Student: The surface patch this binder has to hold is chemically mixed. A helix carries acidic and polar side chains, and beside it runs a loop with a bare glycine, an exposed aromatic ring and some basic residues. How can one small protein satisfy all of that? The target is a GNAT-family acetyltransferase from Eubacteriales, a family that moves acetyl groups from acetyl-CoA onto other molecules, and the binder is a nanobody.

Target sequence: MNIERNGLTWEIFDSIRRYADMQIYEKTDIIEALKNTLYSVVIYDRKKPVAIGRIVGDGRIAFFIKDVVVHPDYRNKHVGTMVVNELLDYIESCCCENPYIGLMAMPHTEEFYEKFGFIARPTERYGAGMICLNRRKV
Starting nanobody sequence: QVQLVETGGGLVQPGGSLRLSCTASGFTSSILTMTWYRQAPGKQRELVAVIRLKRGRTNYTDSVRGRFTISRDNTKNMVYLQMNSLKPEDTAVYYCNVADGDSWGQGTQVTVSS

Backbone model:
Amino acid sequence: MNIERNGLTWEIFDSIRRYADMQIYEKTDIIEALKNTLYSVVIYDRKKPVAIGRIVGDGRIAFFIKDVVVHPDYRNKHVGTMVVNELLDYIESCCCENPYIGLMAMPHTEEFYEKFGFIARPTERYGAGMICLNRRKV
Amino acid sequence: QVQLVETGGGLVQPGGSLRLSCTASGFTSSILTMTWYRQAPGKQRELVAVIRLKRGRTNYTDSVRGRFTISRDNTKNMVYLQMNSLKPEDTAVYYCNVADGDSWGQGTQVTVSS
């Protein structure tokens, strides 16, 4: 399997998320999001993109890992580990001494991320992760 | 065939110290992350400390931060957990593992008791 860095295109982003049955975004939104992406990874099996991941952030203090997606047929083949290791290696090459590195794990994936040093919140010192769903006007 | 060997456990009084050692072998790729876990009787295994081996970045669960230090020896492919200011709540079997590890070692028992 091969790793491509900073090669995530809207076509690959859209395609792999459809295979994984995830929320779909409009092409123009994907293109704009990728322009503002700090770093991306695509994993290939030969010519087939089978996993992606990306980082949004300021490149120094704050990093948020997004869109870690593995093609359903490639689960349990360590491809997700390849993605997360590559993303963390990038962050560690450019971060300050005490960076903020976060993500929102999908249900039942917390143990996977813990293996890389992510700590599930809440803890005694840190409250729960908080999200605000994009709500239409009613 | 991944092999994980934990050593250095023992019985210690509250406030004491222990140093655990971890070696991992049998991997087909470079090991990038080593993690210490612990499991107390009747409890789920929980994360304690992590080291990213390439650049030495570390992280800790809140209950051990400031008391435990994870470190590595690049020359011996070993990872250590220095445990200071031990408390009865630290009593557990301690395990190390890697991010791709599907199996566990025997662990090493740490008992903190007067």

Tutor: One caution first: the structures and the outcomes here are all computed, not measured, so real binding could turn out differently. Residues are numbered sequentially along each chain as shown.

In the starting model, the binder's second loop, CDR2, faces the acidic helix. Its Arg52 reaches the target's Asn85, Leu88 and Glu92, while its Lys54 and Arg55 pair with the target's Asp89. Binder Arg57 lies against Glu92 and Pro99. On the loop side, binder Val50 and Asn59 meet the target's Gly117, and Ala99, in CDR3, rests on Phe116. Binder Asp100 sits by His78 and Thr81, and CDR1 supplies Leu32, against Asn85, and Thr35, which hydrogen-bonds to the backbone of Lys115.

Student: Take the first step, at the end of CDR2: asparagine 59 to threonine. What does that substitution do?

Tutor: Predicted binding is essentially unchanged, so the best design so far is still the starting one. Asn59 uses its side chain to hydrogen-bond to the backbone of the target's Gly117. Thr59 gives that up and simply rests against the glycine, while binder Arg57 loses a hydrogen bond to the backbone of Cys96. Perhaps contact with the small glycine roughly replaces the lost polar one.

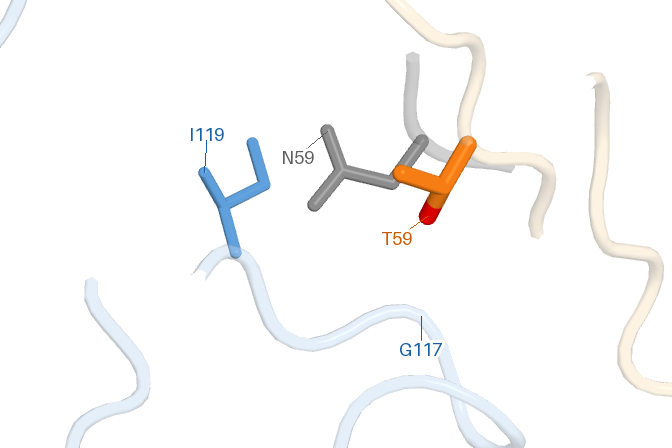
Asparagine 59 (gray) to threonine (orange), near the target's Gly117 and Ile119 (blue). The close-ups each come from a single predicted structure, whose polar contacts are dashed; only those that persist from model to model count as bonds in the text.

Student: The next step has two substitutions: threonine 33 to tyrosine in CDR1 and valine 50 to leucine in CDR2. Does the interface take them?

Tutor: This version ranks far lower and is not kept. In the best design so far, Thr33 only grazes the target's Asn85, Lys115 and Phe116, and Val50 sits on Gly117. With both changes the model finds no placement it trusts, so new contacts can't be read. Both side chains grow, and crowding is a reasonable suspicion, but the pair doesn't show which one matters.

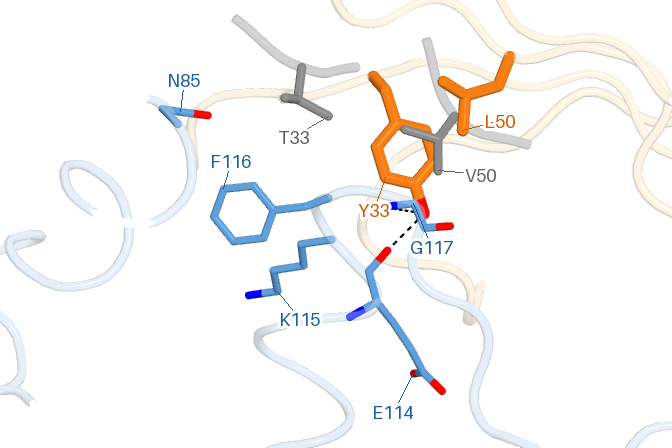
Threonine 33 to tyrosine and valine 50 to leucine, with the target's Asn85, Glu114, Lys115, Phe116 and Gly117.

Student: What about arginine 52 to histidine, in CDR2?

Tutor: The modelled interaction gets much weaker, and Arg52 stays. That arginine hydrogen-bonds to both the side chain and the backbone of the target's Asn85, lies against Leu88, and forms a salt bridge with Glu92. With His52 the predicted complex is no longer reliable. Histidine is shorter and mostly uncharged at neutral pH, so it probably can't do the same work beside an acidic helix.

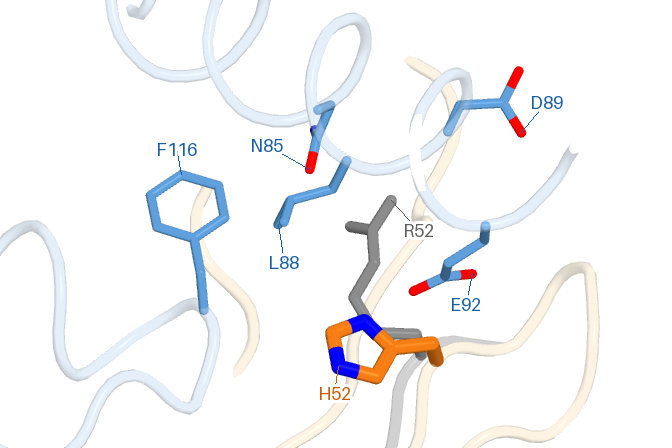
Arginine 52 to histidine, with the target's Asn85, Leu88, Asp89, Glu92 and Phe116.

Student: In CDR3, alanine 99 to phenylalanine would set one aromatic ring near another. How does it fare?

Tutor: It is a poorer predicted binder, and the alanine is retained. Ala99 makes a small contact with the target's Phe116. The model can't place the Phe99 version with confidence, so there is no ring-to-ring contact to point to. The likely reason is size: the space that suits alanine may not admit a large ring.

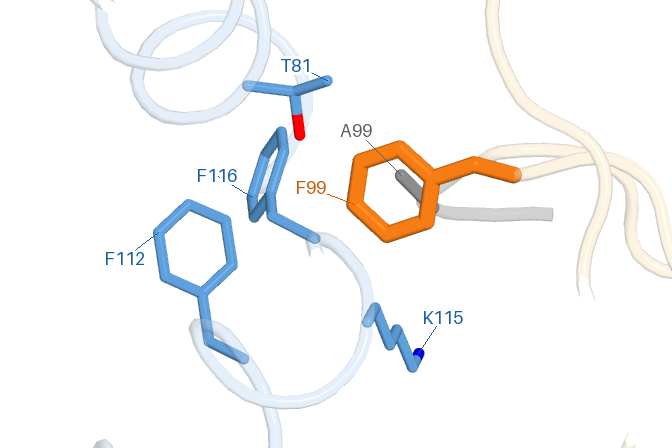
Alanine 99 to phenylalanine, with the target's Thr81, Phe112, Lys115 and Phe116.

Student: Now arginine 55 to threonine, again in CDR2.

Tutor: Predicted binding is far weaker, so Arg55 remains. It forms a salt bridge with the target's Asp89 and also covers Glu92 and Ser93. Threonine leaves the model without a dependable pose. A short, neutral side chain has neither the reach nor the charge of arginine, which may be why it fails here.

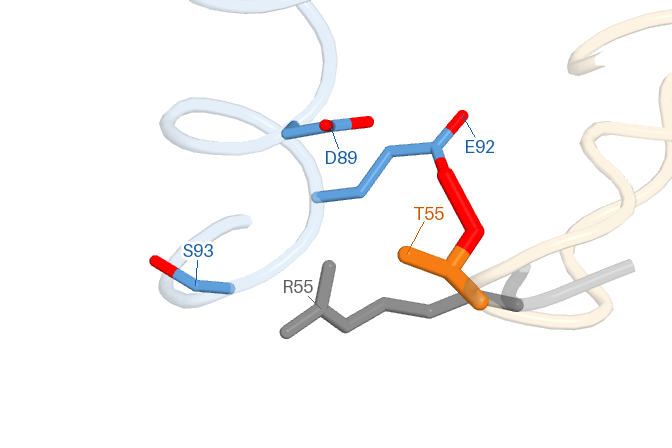
Arginine 55 to threonine, with the target's Asp89, Glu92 and Ser93.

Student: The following step pairs leucine 32 to valine, in CDR1, with valine 50 to isoleucine, in CDR2. These are modest swaps among greasy side chains. Do they matter?

Tutor: They do: the double variant is expected to be a weaker binder, and neither substitution is adopted. Leu32 touches the target's Asn85 and Val50 touches Gly117, but the altered complex has no trustworthy pose to compare. The contacts therefore don't explain the drop, and the blame can't be divided between the two positions.

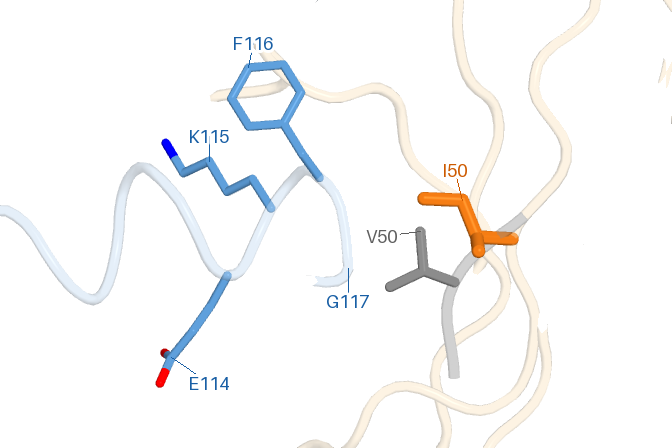
Valine 50 to isoleucine, with the target's Glu114, Lys115, Phe116 and Gly117.

Student: Next come threonine 35 to glutamine, in CDR1, and arginine 55 to tyrosine, in CDR2. What happens with this pair?

Tutor: The modelled interaction gets far stronger, and both substitutions carry forward in a new best design so far. Gln35 keeps the hydrogen bond to the backbone of the target's Lys115. Tyr55 gives up the salt bridge with Asp89 but lies across Asp89, Glu92 and Ser93.

The neighbors shift too. Binder Arg52 now also pairs with Asp89, while Lys54 loses its salt bridge there. Thr33 gains a hydrogen bond to Asn85. Asp62 trades a hydrogen bond to Thr123 for a salt bridge with Arg125, and Asp100 drops its hydrogen bond to Thr81. A broad aromatic side chain may cover this stretch of helix well, but the two changes came together, so neither can claim the gain.

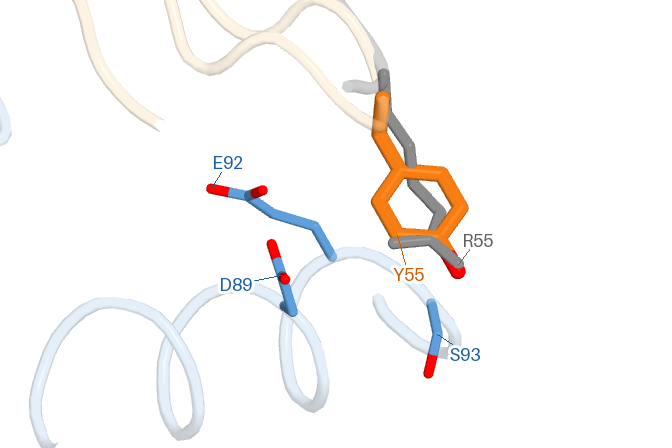
Arginine 55 to tyrosine, with the target's Asp89, Glu92 and Ser93.

Student: From that design, arginine 57 to tyrosine puts another tyrosine in CDR2. Does it help or hurt?

Tutor: It hurts: the variant ranks lower, and Arg57 stays. The arginine lies against the target's Glu92. Tyr57 still does, and it adds contact with Cys95, so contact alone doesn't account for the result. One plausible reason is the loss of a positive charge next to an acidic residue.

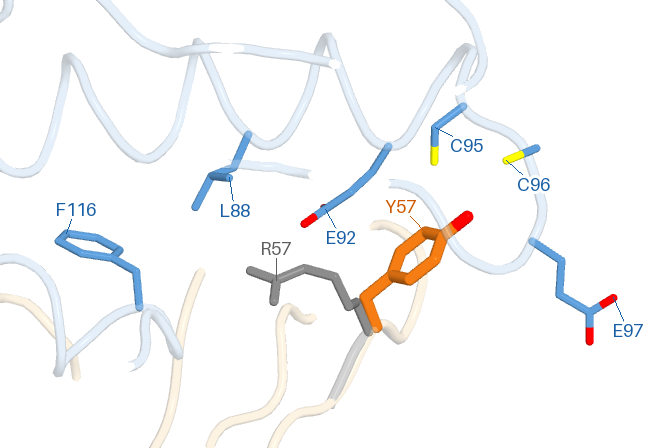
Arginine 57 to tyrosine, with the target's Leu88, Glu92, Cys95, Cys96, Glu97 and Phe116.

Student: Then threonine 33 to lysine, in CDR1, together with aspartate 100 to glutamate, in CDR3?

Tutor: Predicted binding is much weaker, and both original residues are kept. Thr33 hydrogen-bonds to the target's Asn85 and touches Phe116. Asp100 sits against His78 and Thr81, and its backbone hydrogen-bonds to His78. Neither replacement has a confidently modelled position. Both are longer than what they replace and may not fit, though their effects can't be separated.

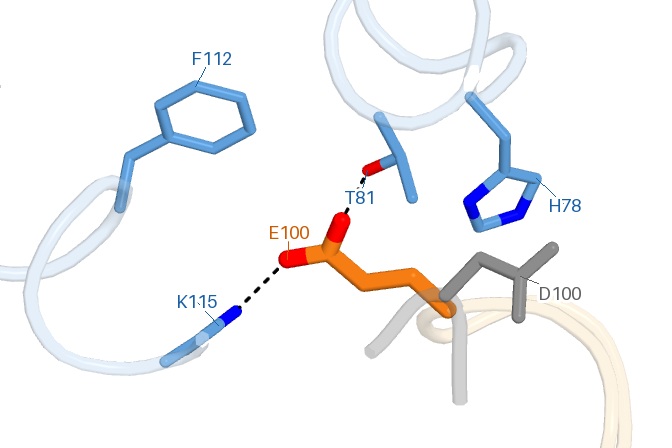
Aspartate 100 to glutamate, with the target's His78, Thr81, Phe112 and Lys115.

Student: Here is another pair: leucine 32 to arginine, in CDR1, and tyrosine 55 to arginine, in CDR2. That makes two positive charges facing an acidic helix.

Tutor: Even so, this is a poorer predicted binder, and the best design so far is unchanged. Arg32 keeps Leu32's contact with the target's Asn85 and adds salt bridges with Glu86 and Asp89. Arg55, however, touches only Glu92, where Tyr55 also covered Asp89 and Ser93. The new charge pairs may not repay that lost coverage, although the step doesn't isolate either change.

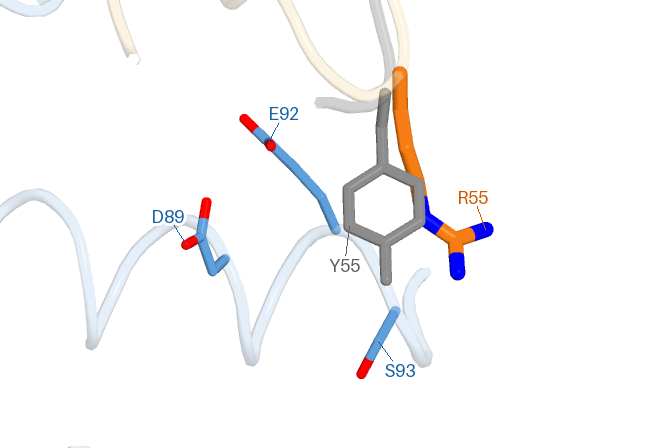
Tyrosine 55 to arginine, with the target's Asp89, Glu92 and Ser93.

Student: Back in CDR3, how about alanine 99 to tyrosine?

Tutor: The variant ranks far lower, and Ala99 stays. The alanine touches the target's Phe116, and its backbone hydrogen-bonds to Lys115. Tyr99 holds no lasting contact with the target. Around it, Thr33 comes off Phe116, and both Asp100 and Asp102 lose hydrogen bonds to His78. As with phenylalanine, a large ring seems too bulky for this spot.

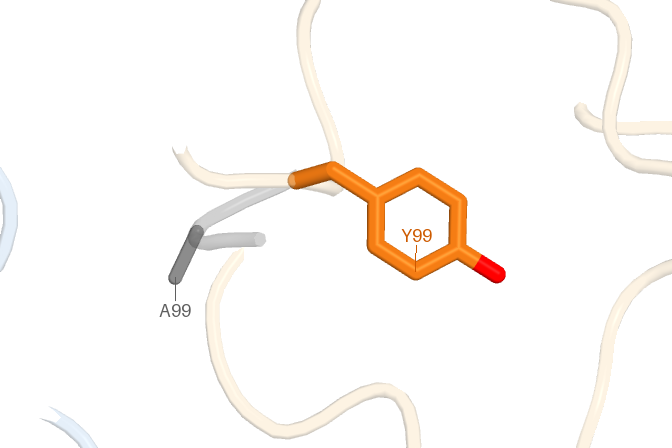
Alanine 99 to tyrosine, with the old binder laid onto the new pose; no target residue is close enough to be drawn.

Student: And alanine 99 to isoleucine, which is larger than alanine but has no ring?

Tutor: Predicted binding holds level, so alanine is kept. Ile99 touches the target's Thr81, Lys115 and Phe116, but the backbone hydrogen bond to Lys115 goes. Nearby, Leu47 gains contact with Lys115 and Asp100 gains a hydrogen bond to His78, while Thr33 leaves Phe116 and Val50 leaves Gly117. Asn59 now rests on Gly117 instead of hydrogen-bonding to its backbone. The gains and losses may roughly cancel.

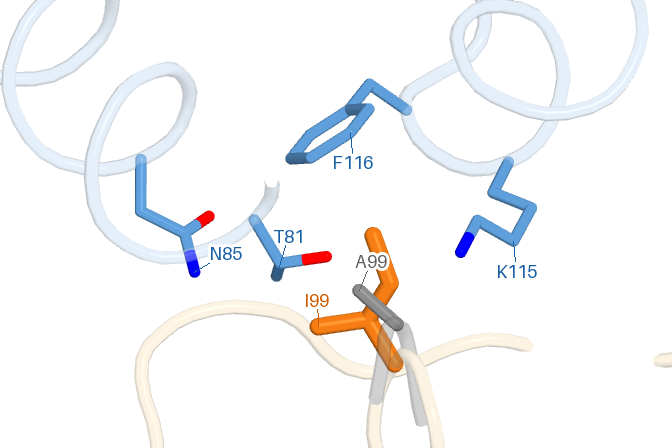
Alanine 99 to isoleucine, with the target's Thr81, Asn85, Lys115 and Phe116.

Student: Asparagine 59 to threonine comes up again, now in a binder that carries Gln35 and Tyr55. Is the answer the same?

Tutor: No, this time it is a better predicted binder, and Thr59 joins the best design so far. The local exchange is the one seen before: a hydrogen bond to the backbone of the target's Gly117 gives way to simple contact with that glycine. The surroundings have changed, but the contacts don't show why the swap now pays.

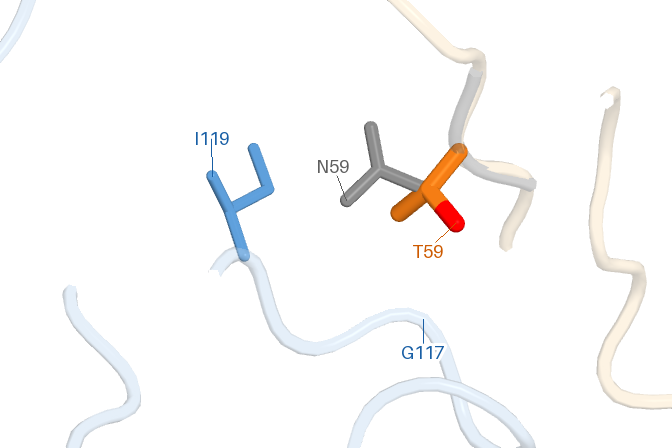
Asparagine 59 to threonine, with the target's Gly117 and Ile119.

Student: What of leucine 32 to glycine, which removes a whole side chain from CDR1?

Tutor: Predicted binding is stronger, and Gly32 is carried forward. Leu32 rested on the target's Asn85, which Gly32 hardly reaches, and the backbone of Ala99 loses its hydrogen bond to Lys115. Counting contacts would not have forecast a gain. Perhaps a greasy leucine beside a polar asparagine was contributing little.

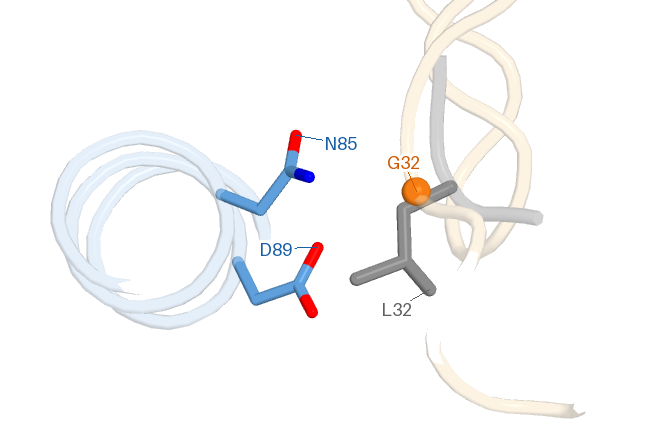
Leucine 32 to glycine, with the target's Asn85 and Asp89.

Student: Arginine 52 to lysine keeps the positive charge in CDR2. Is charge enough?

Tutor: Apparently not: the modelled interaction gets far weaker, and the arginine stays. Lys52 still touches the target's Asn85, Leu88 and Glu92 and keeps a salt bridge with Asp89. It loses both hydrogen bonds to Asn85 and the salt bridge with Glu92, and binder Leu47 comes away from Glu114. Arginine's larger charged group can serve several partners at once, which lysine's single amine probably can't match.

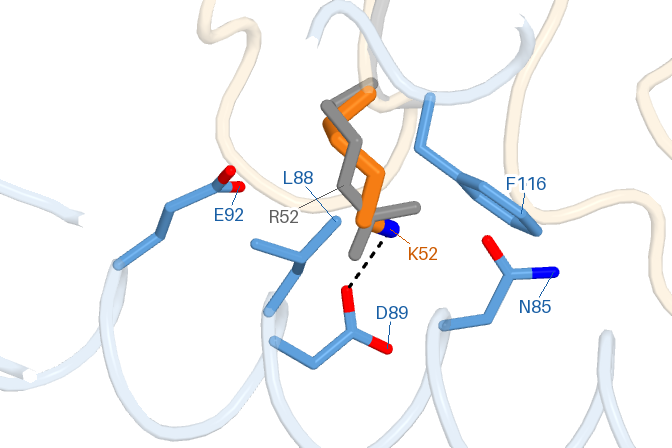
Arginine 52 to lysine, with the target's Asn85, Leu88, Asp89, Glu92 and Phe116.

Student: Aspartate 100 to asparagine, in CDR3, removes a charge but barely alters the size. What does the model say?

Tutor: The two versions rank about equal, so Asp100 is retained. Asn100 keeps the contacts with the target's His78 and Thr81, and its backbone adds a hydrogen bond to His78. The negative charge itself seems to count for little here.

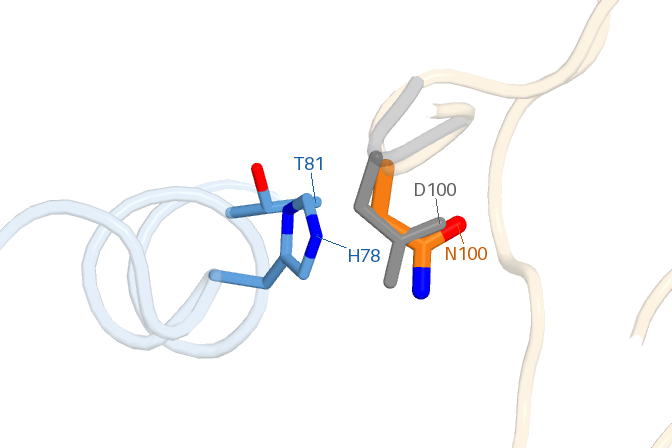
Aspartate 100 to asparagine, with the target's His78 and Thr81.

Student: Next is valine 50 to leucine, on its own this time.

Tutor: It is expected to be a weaker binder, and Val50 stays. Leu50 keeps the same contacts, with the target's Phe116 and Gly117. The losses are next door: Leu47 leaves Glu114 and Thr59 leaves Gly117. The extra bulk may be pushing those neighbors out of place.

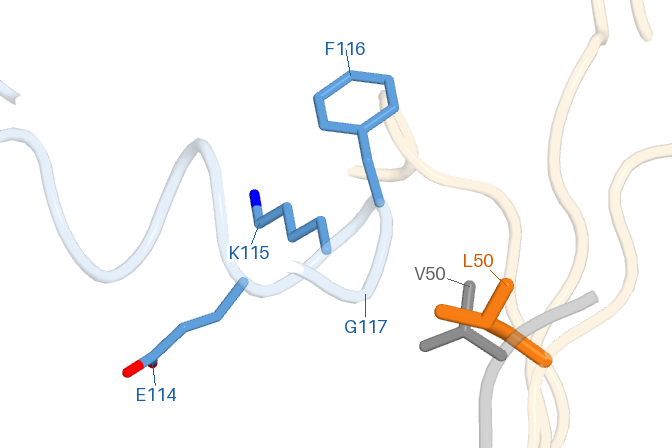
Valine 50 to leucine, with the target's Glu114, Lys115, Phe116 and Gly117.

Student: And glycine 32 to tyrosine with threonine 33 to asparagine, side by side in CDR1?

Tutor: This pair ranks far lower, and neither substitution is kept. Tyr32 does gain contacts, lying on the target's Asn85 and Asp89 and hydrogen-bonding to Glu86. But Asn33 only brushes Asn85, losing Thr33's hydrogen bond there and its contact with Phe116. Val50 also leaves Gly117, Leu47 moves from Glu114 to Lys115, and Arg57 swaps its salt bridge with Glu92 for a hydrogen bond to the backbone of Cys96. The new contacts at 32 may not make up for those losses, but the pair can't be untangled.

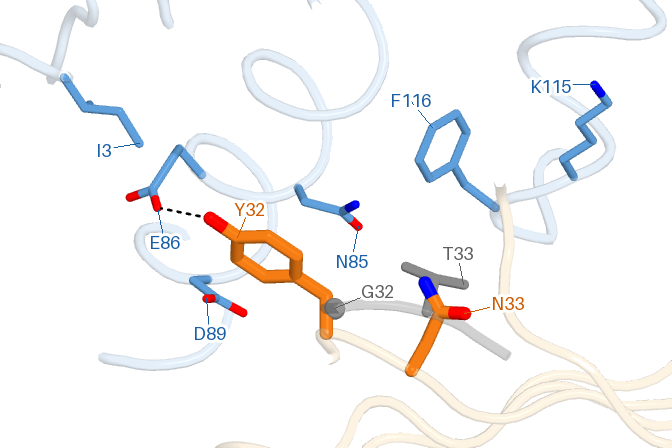
Glycine 32 to tyrosine and threonine 33 to asparagine, with the target's Ile3, Asn85, Glu86, Asp89, Lys115 and Phe116.

Student: So which design comes out on top?

Tutor: The one carrying Gly32, Gln35, Tyr55 and Thr59. It ranks far higher than the starting nanobody, and its interface is modelled with confidence.

Final nanobody sequence: QVQLVETGGGLVQPGGSLRLSCTASGFTSSIGTMQWYRQAPGKQRELVAVIRLKYGRTTYTDSVRGRFTISRDNTKNMVYLQMNSLKPEDTAVYYCNVADGDSWGQGTQVTVSS

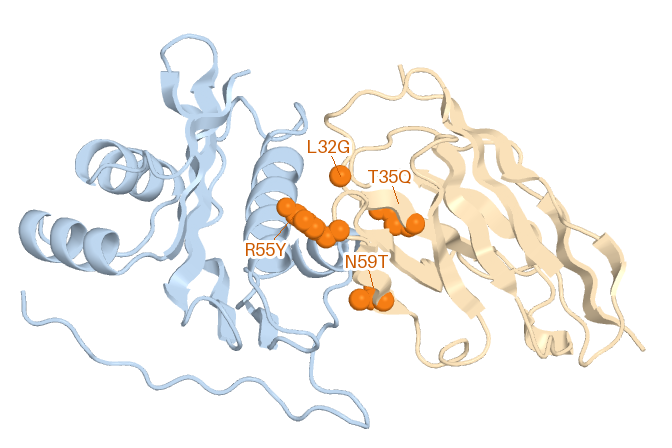
The whole final complex, with the target pale blue, the binder pale orange, and the side chains that differ from the start shown as orange spheres.

Student: What, then, does this target want from a binder?

Tutor: Against the acidic helix, the predictions favor arginine at 52 most clearly, since neither histidine nor lysine replaces it. They also favor arginine at 57, beside Glu92, over tyrosine. At 55, they favor a broad tyrosine across Asp89, Glu92 and Ser93, and threonine does badly there. Tyrosine's own share stays uncertain, because it arrived with Gln35, which keeps a hydrogen bond to the backbone of Lys115.

Near Phe116 and Gly117, compact side chains do best. Valine suits 50, where leucine alone is worse. Alanine suits 99, where isoleucine is tolerated but large aromatic rings are not. Threonine at 59 is neutral or helpful, depending on the rest of the binder.

At 32, glycine is predicted to beat leucine, and bulkier or charged replacements appeared only in losing pairs. Threonine at 33 looks worth keeping, though every change there was also paired. At 100, aspartate and asparagine are equivalent, while glutamate is doubtful. In short, the predictions favor well-placed arginines and one broad ring on the helix, small side chains by the loop, and caution about adding bulk merely to gain contacts.